# Reading an antibody interface on a DUF1858 domain-containing protein

The target, a DUF1858 domain-containing protein or one domain of it: MLIDITKNVYELVKDNPKLKRDLIEMGFEPLANEKMLHTVGRMVSPKKGAKQIGISVETLVRKLEDLGYEVKGHE

The starting binder, an antibody Fv: VH: QVQLQQSGPRLVRPSQTLSLTCAISGDSISASLFAWSWIRQSPSRGLEWLGRTYPLVPGVNDYAVSVKSRITVNPDTSRNQFTLQLNSVTPEDTALYYCARGYALGGSSGLNYWGQGTLVTVSS VL: QSALTQPASVSGSPGQSITISCTGTSSNIGRYDHVTWYQQHPDKAPKVLLYYISTRPSGVSSRFSGSKSGNTASLTISGLQAEDQADYHCSSRDRRLGLVFGGGTKLTVL

Structure prediction before any mutation:
Amino acid sequence: MLIDITKNVYELVKDNPKLKRDLIEMGFEPLANEKMLHTVGRMVSPKKGAKQIGISVETLVRKLEDLGYEVKGHE
Amino acid sequence: QVQLQQSGPRLVRPSQTLSLTCAISGDSISASLFAWSWIRQSPSRGLEWLGRTYPLVPGVNDYAVSVKSRITVNPDTSRNQFTLQLNSVTPEDTALYYCARGYALGGSSGLNYWGQGTLVTVSS
Amino acid sequence: QSALTQPASVSGSPGQSITISCTGTSSNIGRYDHVTWYQQHPDKAPKVLLYYISTRPSGVSSRFSGSKSGNTASLTISGLQAEDQADYHCSSRDRRLGLVFGGGTKLTVL
């Protein structure tokens, strides 16, 4: 599954419940609340959100690849 | 520079409501992706997170299980502040109370700005 | 009792390295990487030293480092200095309880 980490989280996960679960377990826990997903999740991408949860973009990409995703947008 | 300034009474009688205010300067409470918390500290229990509010997401708050039935945290964007109300207090609620800011997505990660602390005593 | 266990006190001499442990369970430290360490000097609010196990905020010395193994997180302070004398608190996300703290560790620099 190809993931553009510059797109906002809401758009990435709205039709991808596995990705939603994976991001929440990775540290995006507030987005488990649907109101938070529809507001905050439209305002932040995984790339920008990595700083808030305390990991580098490189680490975010590596974790997603280990879970079987193809990743673009980290350059 | 962002500063959090606390106010409220320092003595509360048992069974009353403890009310504290945290006023923010140097930024808007509704700016961006922040969450705003109350924490207390006592010698017997150390630091204890009580709850938080997300001003950009009306009606969404997180509260600690231990106080969930008695606590309310409200943003007041027009006054650039947020409040704590803790109902039905007992002497066990005596503590040094802090307000703090963190990132909304880092709800369990660091609280990077703290108020000065307000020692609240619950006693008859 | 606190949800996370820290030693009540630790001491070291200037220039030494010390480590403070924070032990939880599979419901918190063993499950999530949301581990934060705070430094608190007397009469001051806590200050973030590390979050997400090992990430240092801007302005925090590289003498502070963190790690996690199983249910135990660790804060290491290398090159101990007099100003490191303070209380240290760990916190973690907990599956059921939300945010939990350790009981705190008093570090004395002798």

The site is mostly helical. The antibody's heavy chain (HC) covers a largely hydrophobic target surface that includes Phe28, Leu31, Met36, Val40 and Met43, and also reaches Gln52. The light chain (LC) meets target Glu29 and the loop around Gly54.

Binder residues carry HC or LC, and unlabelled residues belong to the target. Numbering runs sequentially along each chain. All structures and changes in binding here are computed, not measured. Each trial makes one or two swaps in the incumbent, the best design so far.

## The heavy-chain loops and the surface from Glu29 to Val40

Trial 1 makes HC S108D, and the predicted outcome is essentially no change in affinity. HC Ser108, in the CDR-H3 loop, only grazes Glu29, and the aspartate finds no lasting partner. An acid has little to offer a glutamate, but there is also little contact to lose. The starting design stays.

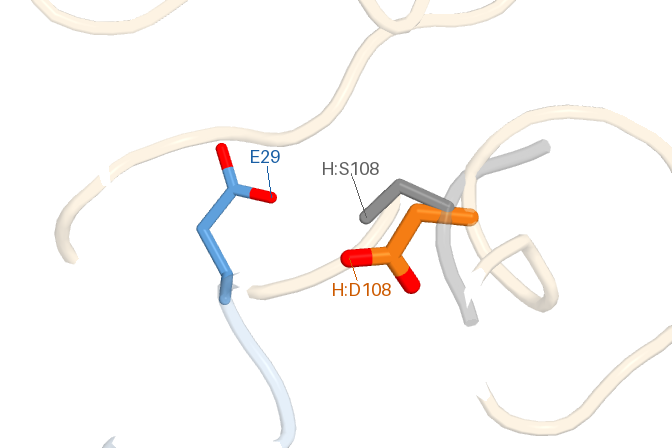
HC S108D beside target Glu29, with the old side chain gray, the new one orange and the target blue. Only one of the repeated predictions is pictured each time, with dashes for its possible hydrogen bonds; some don't hold up in repeat predictions, and the text doesn't count them.

Trial 2 tries HC Y54N, which is predicted to bind worse than the incumbent. In CDR-H2, HC Tyr54 rests against Met36, whereas asparagine merely brushes Met36 and Val40. Aromatic rings pair well with methionine, and a small polar amide probably cannot replace that surface.

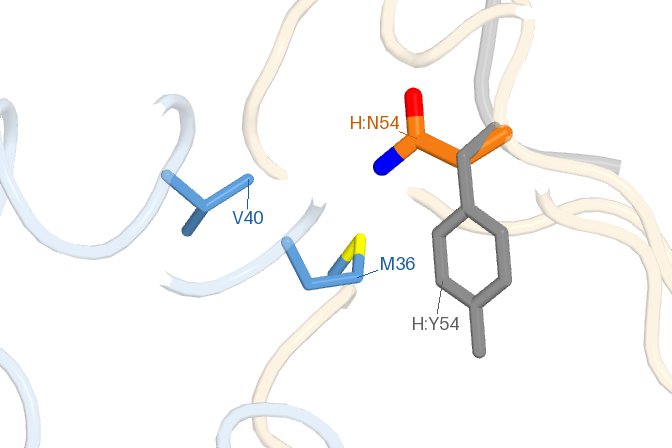
HC Y54N with target Met36 and Val40.

For trial 3, HC V57L, the computed change in binding is a large decrease. HC Val57 in CDR-H2 lies against Lys35 and Met36. Leucine keeps both and adds Thr39, while LC Arg93 gains a hydrogen bond to the Ile24 backbone. These additions do not explain the loss; perhaps the shorter, beta-branched valine suits the loop's shape better.

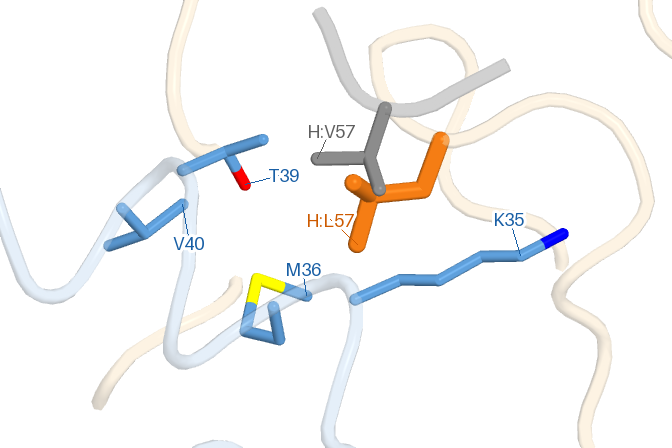
HC V57L with target Lys35, Met36, Thr39 and Val40.

Trial 4 makes HC R52F, with a large loss of affinity as the predicted outcome. Neither arginine nor phenylalanine holds a steady target contact at this CDR-H2 position. The cause is presumably indirect, involving the arginine's charge or its support of the surrounding loops.

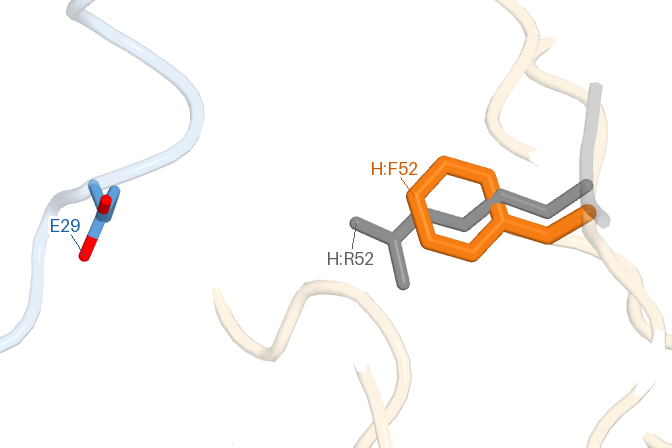
HC R52F with target Glu29.

## Around Glu29, Gln52 and the methionines

Versus the incumbent, LC Y32R in trial 5 is expected to bind about equally well. LC Tyr32 in CDR-L1 has no persistent target contact, while arginine forms a salt bridge with Glu29. HC Leu105 also gains Pro30, and LC Thr55 loses its packing against Gly54. Glu29 already pairs with LC Arg93, so a second positive partner may add little. The swap is not kept.

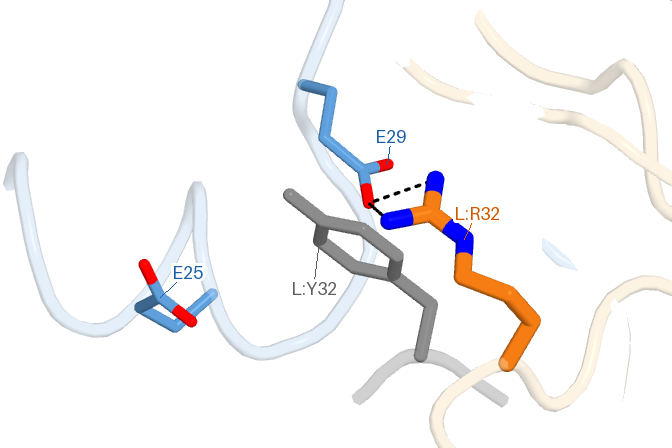
LC Y32R with target Glu25 and Glu29.

For trial 6, HC W36Y with HC Y103D, the modelled change in binding is negligible. HC position 36 in CDR-H1 has no steady target contact with either ring. In CDR-H3, aspartate lies against Gln52 as HC Tyr103 does, and HC Leu105 picks up Pro30. The swaps could each be neutral or could offset one another, and neither is carried forward from this trial.

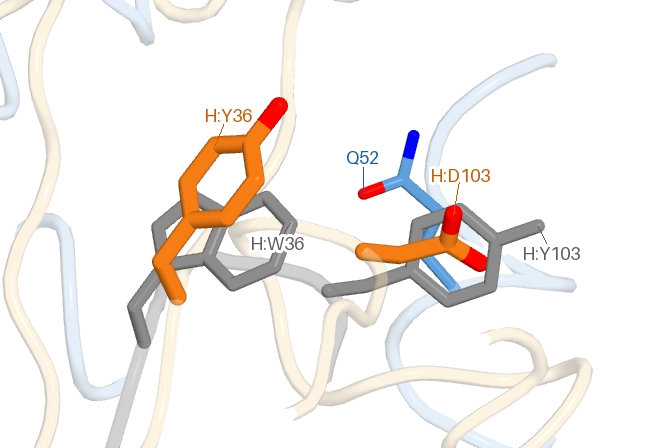
HC Y103D and HC W36Y with target Gln52.

Trial 7 makes HC L56D, and the prediction is about the same affinity. HC Leu56 in CDR-H2 leans on Met43, which aspartate scarcely reaches, while HC Val60 gains Asn33. Tolerating a charge in place of leucine suggests that this hydrophobic contact contributes little. The incumbent stands.

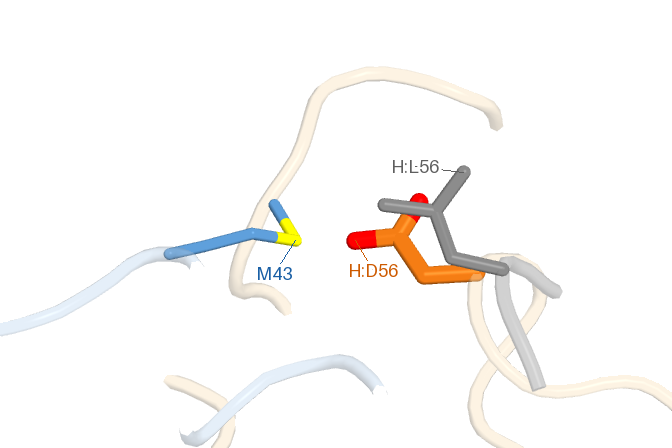
HC L56D with target Met43.

Compared with the incumbent, HC R52H in trial 8 is predicted to bind worse. Histidine, like arginine, makes no lasting target contact, but the surroundings shift. HC Leu105 loses Leu31 and Val44, and HC Tyr103 loses Gln52. In exchange, HC Tyr54 reaches Pro30, HC Val60 reaches Asn33, and HC Ala104 forms a backbone hydrogen bond with Gln52. With both replacements unfavorable, HC Arg52 may help organize the binding surface.

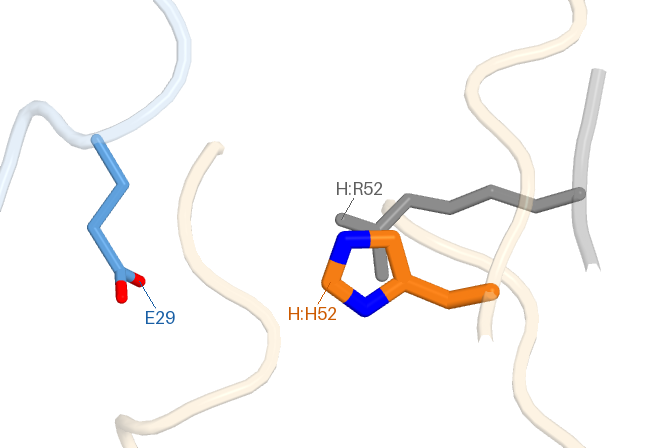
HC R52H with target Glu29.

For trial 9, HC Y54H with HC S108N, computed binding decreases. Histidine preserves the tyrosine's contact with Met36, while asparagine gives up the serine's faint touch on Glu29. HC Leu33 loses Val40 and Met43, although HC Ser32 gains Met43 and HC Leu105 gains Pro30. The lost hydrophobic packing may matter, but neither swap can be singled out.

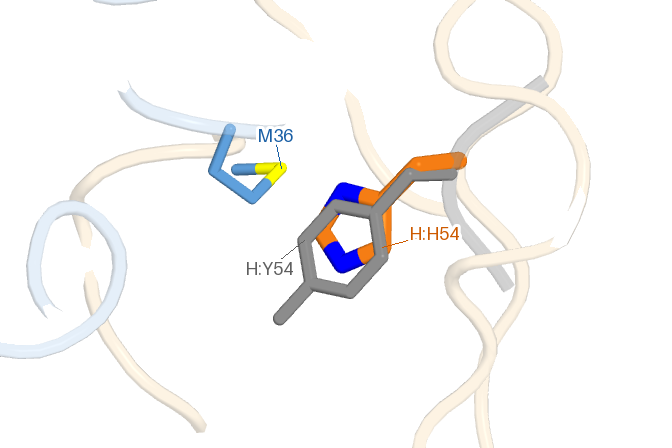
HC Y54H with target Met36.

## CDR-H3 and the neighboring heavy-chain loops

Trial 10 makes HC G107I, and the predicted outcome is a gain of affinity. HC Gly107 in CDR-H3 just skims Pro30, and isoleucine just skims Glu29, so direct packing hardly explains it. Elsewhere, LC Tyr52 gains Lys63 and LC Arg93 hydrogen-bonds to the Ile24 backbone, while LC Thr55 loses its packing against Gly54. Replacing flexible glycine with a branched residue may restrict the loop to a useful shape. This design becomes the incumbent.

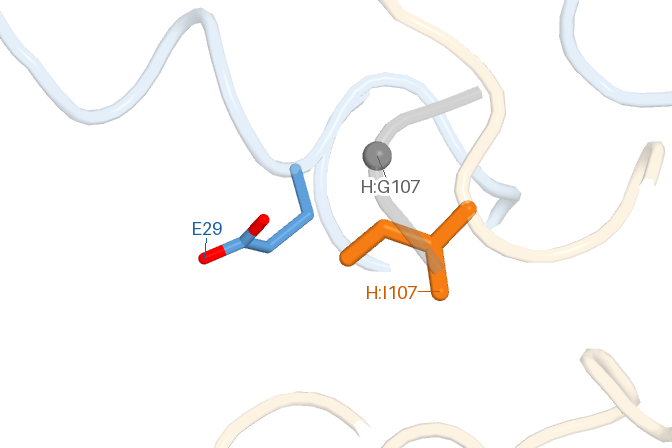
HC G107I with target Glu29.

Versus that incumbent, HC W36Y with HC G102T in trial 11 is predicted to bind better. Neither position has a steady target contact before or after. HC Leu56 settles against Met43, and HC Leu105 trades Val40 for Pro30. A smaller ring in CDR-H1 and a less flexible residue in CDR-H3 may reshape the binding surface from within. Neither swap is tested alone, so the credit belongs to the pair, and both join HC G107I in the incumbent.

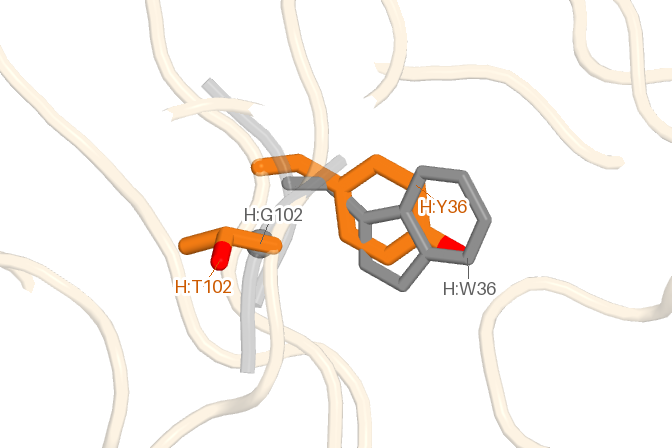
HC W36Y and HC G102T, with no target residue close enough to be drawn.

For trial 12, HC V60I with HC G106M, the modelled change in binding is a large decrease. In CDR-H2, isoleucine keeps the valine's contacts with Asn33, Lys35 and Met36. In CDR-H3, methionine presses against Gln52, where glycine only grazes Gln52 and Ile53. LC Tyr52 gains Ile53, but HC Tyr103 loses Gln52 and two hydrogen bonds disappear: HC Leu105's backbone to Gln52, and HC Ser109 to the Ile53 backbone. The methionine's bulk plausibly displaces the loop, though the pairing leaves the cause uncertain.

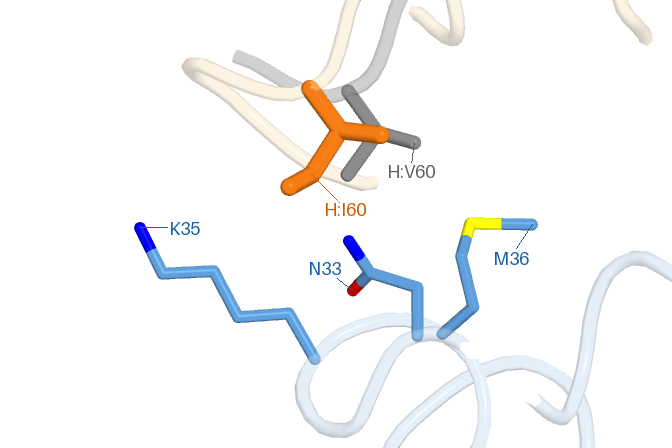
HC V60I with target Asn33, Lys35 and Met36.

## The partners of Glu29, Met36 and Gln52

Trial 13 makes HC S108A, and the predicted outcome is a loss of affinity. In the present incumbent, HC Ser108 hydrogen-bonds to Glu29. Alanine lacks the hydroxyl and makes no lasting contact, and LC Tyr52 also loses Lys63. The serine lacks this bond in the starting design, which may be why aspartate is tolerated in trial 1. A position's value can change as its neighbors change.

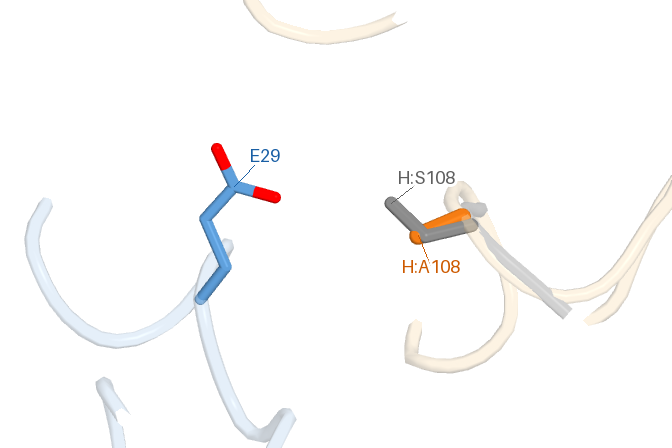
HC S108A with target Glu29.

Against the incumbent, HC Y103S in trial 14 is expected to bind worse. Serine still touches Gln52, and new hydrogen bonds join the HC Gly106 and Gln52 backbones and link LC His34 to the Met26 backbone. These contacts do not account for the loss. The tyrosine's broad ring may cover Gln52 better; if so, the accompanying swap or the different loop in trial 6 could mask the cost of aspartate there.

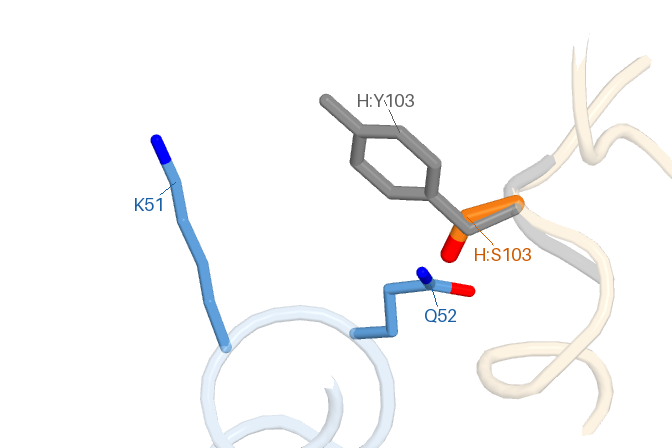
HC Y103S with target Lys51 and Gln52.

For trial 15, HC Y54F with HC Y103S, the computed change in binding is a decrease. Phenylalanine keeps Met36 and adds Pro30, while serine stays against Gln52 and hydrogen-bonds to its backbone. LC His34 again bonds to the Met26 backbone. However, HC Val57 loses Thr39, HC Ile107 loses Pro30, and HC Leu105 loses its backbone bond to Gln52. Because HC Y103S is unfavorable alone, this does not show that HC Tyr54 needs its hydroxyl.

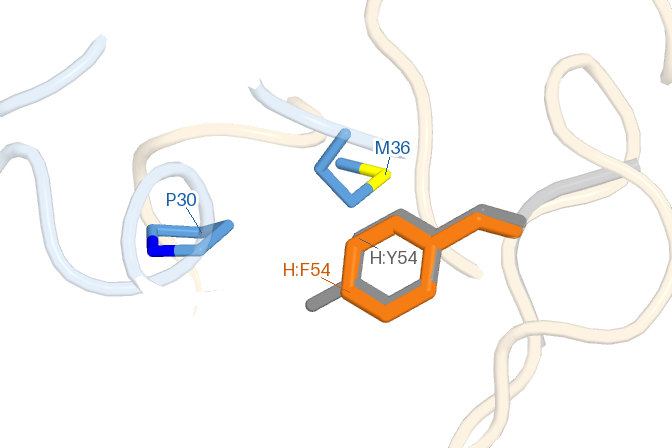
HC Y54F with target Pro30 and Met36.

Trial 16 combines HC Y103S and HC S108A, for a predicted loss of affinity. Serine retains contact with Gln52, but alanine forfeits the hydrogen bond to Glu29. HC Val57, HC Leu105 and HC Ile107 lose the same contacts as in trial 15. Each swap is unfavorable alone, and trimming both side chains appears to loosen CDR-H3's fit.

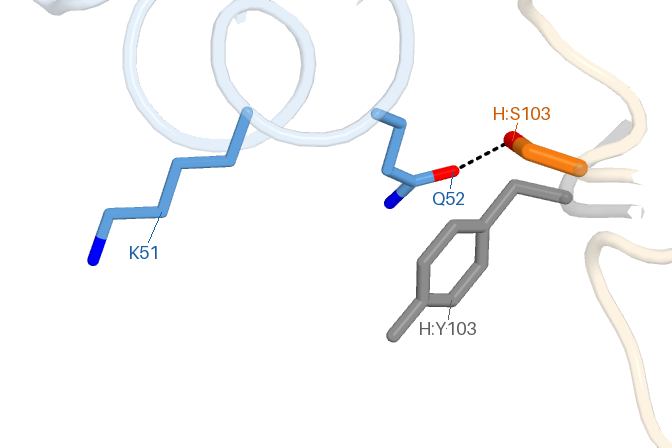
HC Y103S with target Lys51 and Gln52.

Versus the incumbent, LC R93Y in trial 17 is predicted to bind worse. LC Arg93 in CDR-L3 lies along Glu29, forms a salt bridge with it, and hydrogen-bonds to the backbones of Ile24 and Glu25. Tyrosine retains only the packing. HC Ile107 and HC Ser108 also lose their contacts with Glu29, although LC His34 gains a hydrogen bond to it and HC Leu105 regains Val40. A neutral ring probably cannot replace arginine's charge and multiple hydrogen-bond donors.

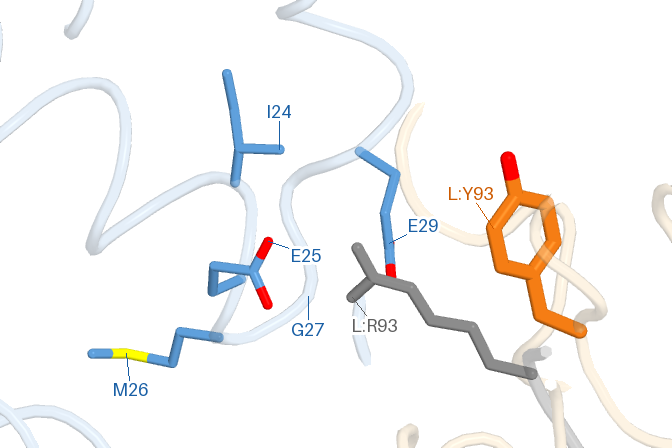
LC R93Y with target Ile24, Glu25, Met26, Gly27 and Glu29.

## The whole interface

The best design is the incumbent from trial 11, carrying HC W36Y, HC G102T and HC G107I. It is predicted to bind far better than the start, and its interface is modelled with confidence.

Its sequence: VH: QVQLQQSGPRLVRPSQTLSLTCAISGDSISASLFAYSWIRQSPSRGLEWLGRTYPLVPGVNDYAVSVKSRITVNPDTSRNQFTLQLNSVTPEDTALYYCARTYALGISSGLNYWGQGTLVTVSS VL: QSALTQPASVSGSPGQSITISCTGTSSNIGRYDHVTWYQQHPDKAPKVLLYYISTRPSGVSSRFSGSKSGNTASLTISGLQAEDQADYHCSSRDRRLGLVFGGGTKLTVL

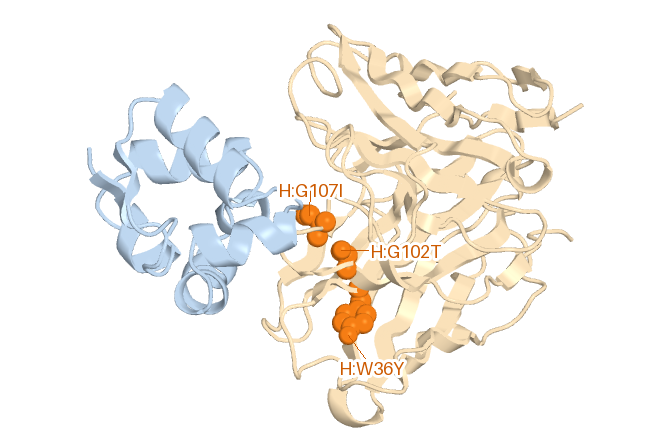
The final complex, with the target pale blue, the binder pale orange and the side chains that differ from the start as orange spheres.

The predictions favor a binder that covers the target's hydrophobic helical surface with closely fitting side chains. HC Tyr54 and the compact HC Val57 suit the Met36 region, and HC Tyr103 is preferred over serine beside Gln52. HC Leu105 sits on Phe28, Pro30 and Leu31, and HC Leu33 on Val40 and Met43, though no swap tests either leucine.

Around Glu29, the predictions favor a positive charge at LC Arg93 and a small hydrogen-bond donor at HC Ser108. Untested salt bridges from LC Arg31 to Glu25 and from LC Asp33 to Lys63 extend the charge matching.

The modelled gains come from positions with little or no initial target contact: isoleucine at HC 107, and tyrosine at HC 36 together with threonine at HC 102. The predictions argue against replacing HC Arg52, lengthening HC Val57 to leucine, removing Glu29's polar partners and, less certainly, adding bulk at HC Gly106. They appear to favor a well-shaped CDR-H3 that keeps its hydrogen bonds to Glu29, Gln52 and Ile53 over simply adding contacts.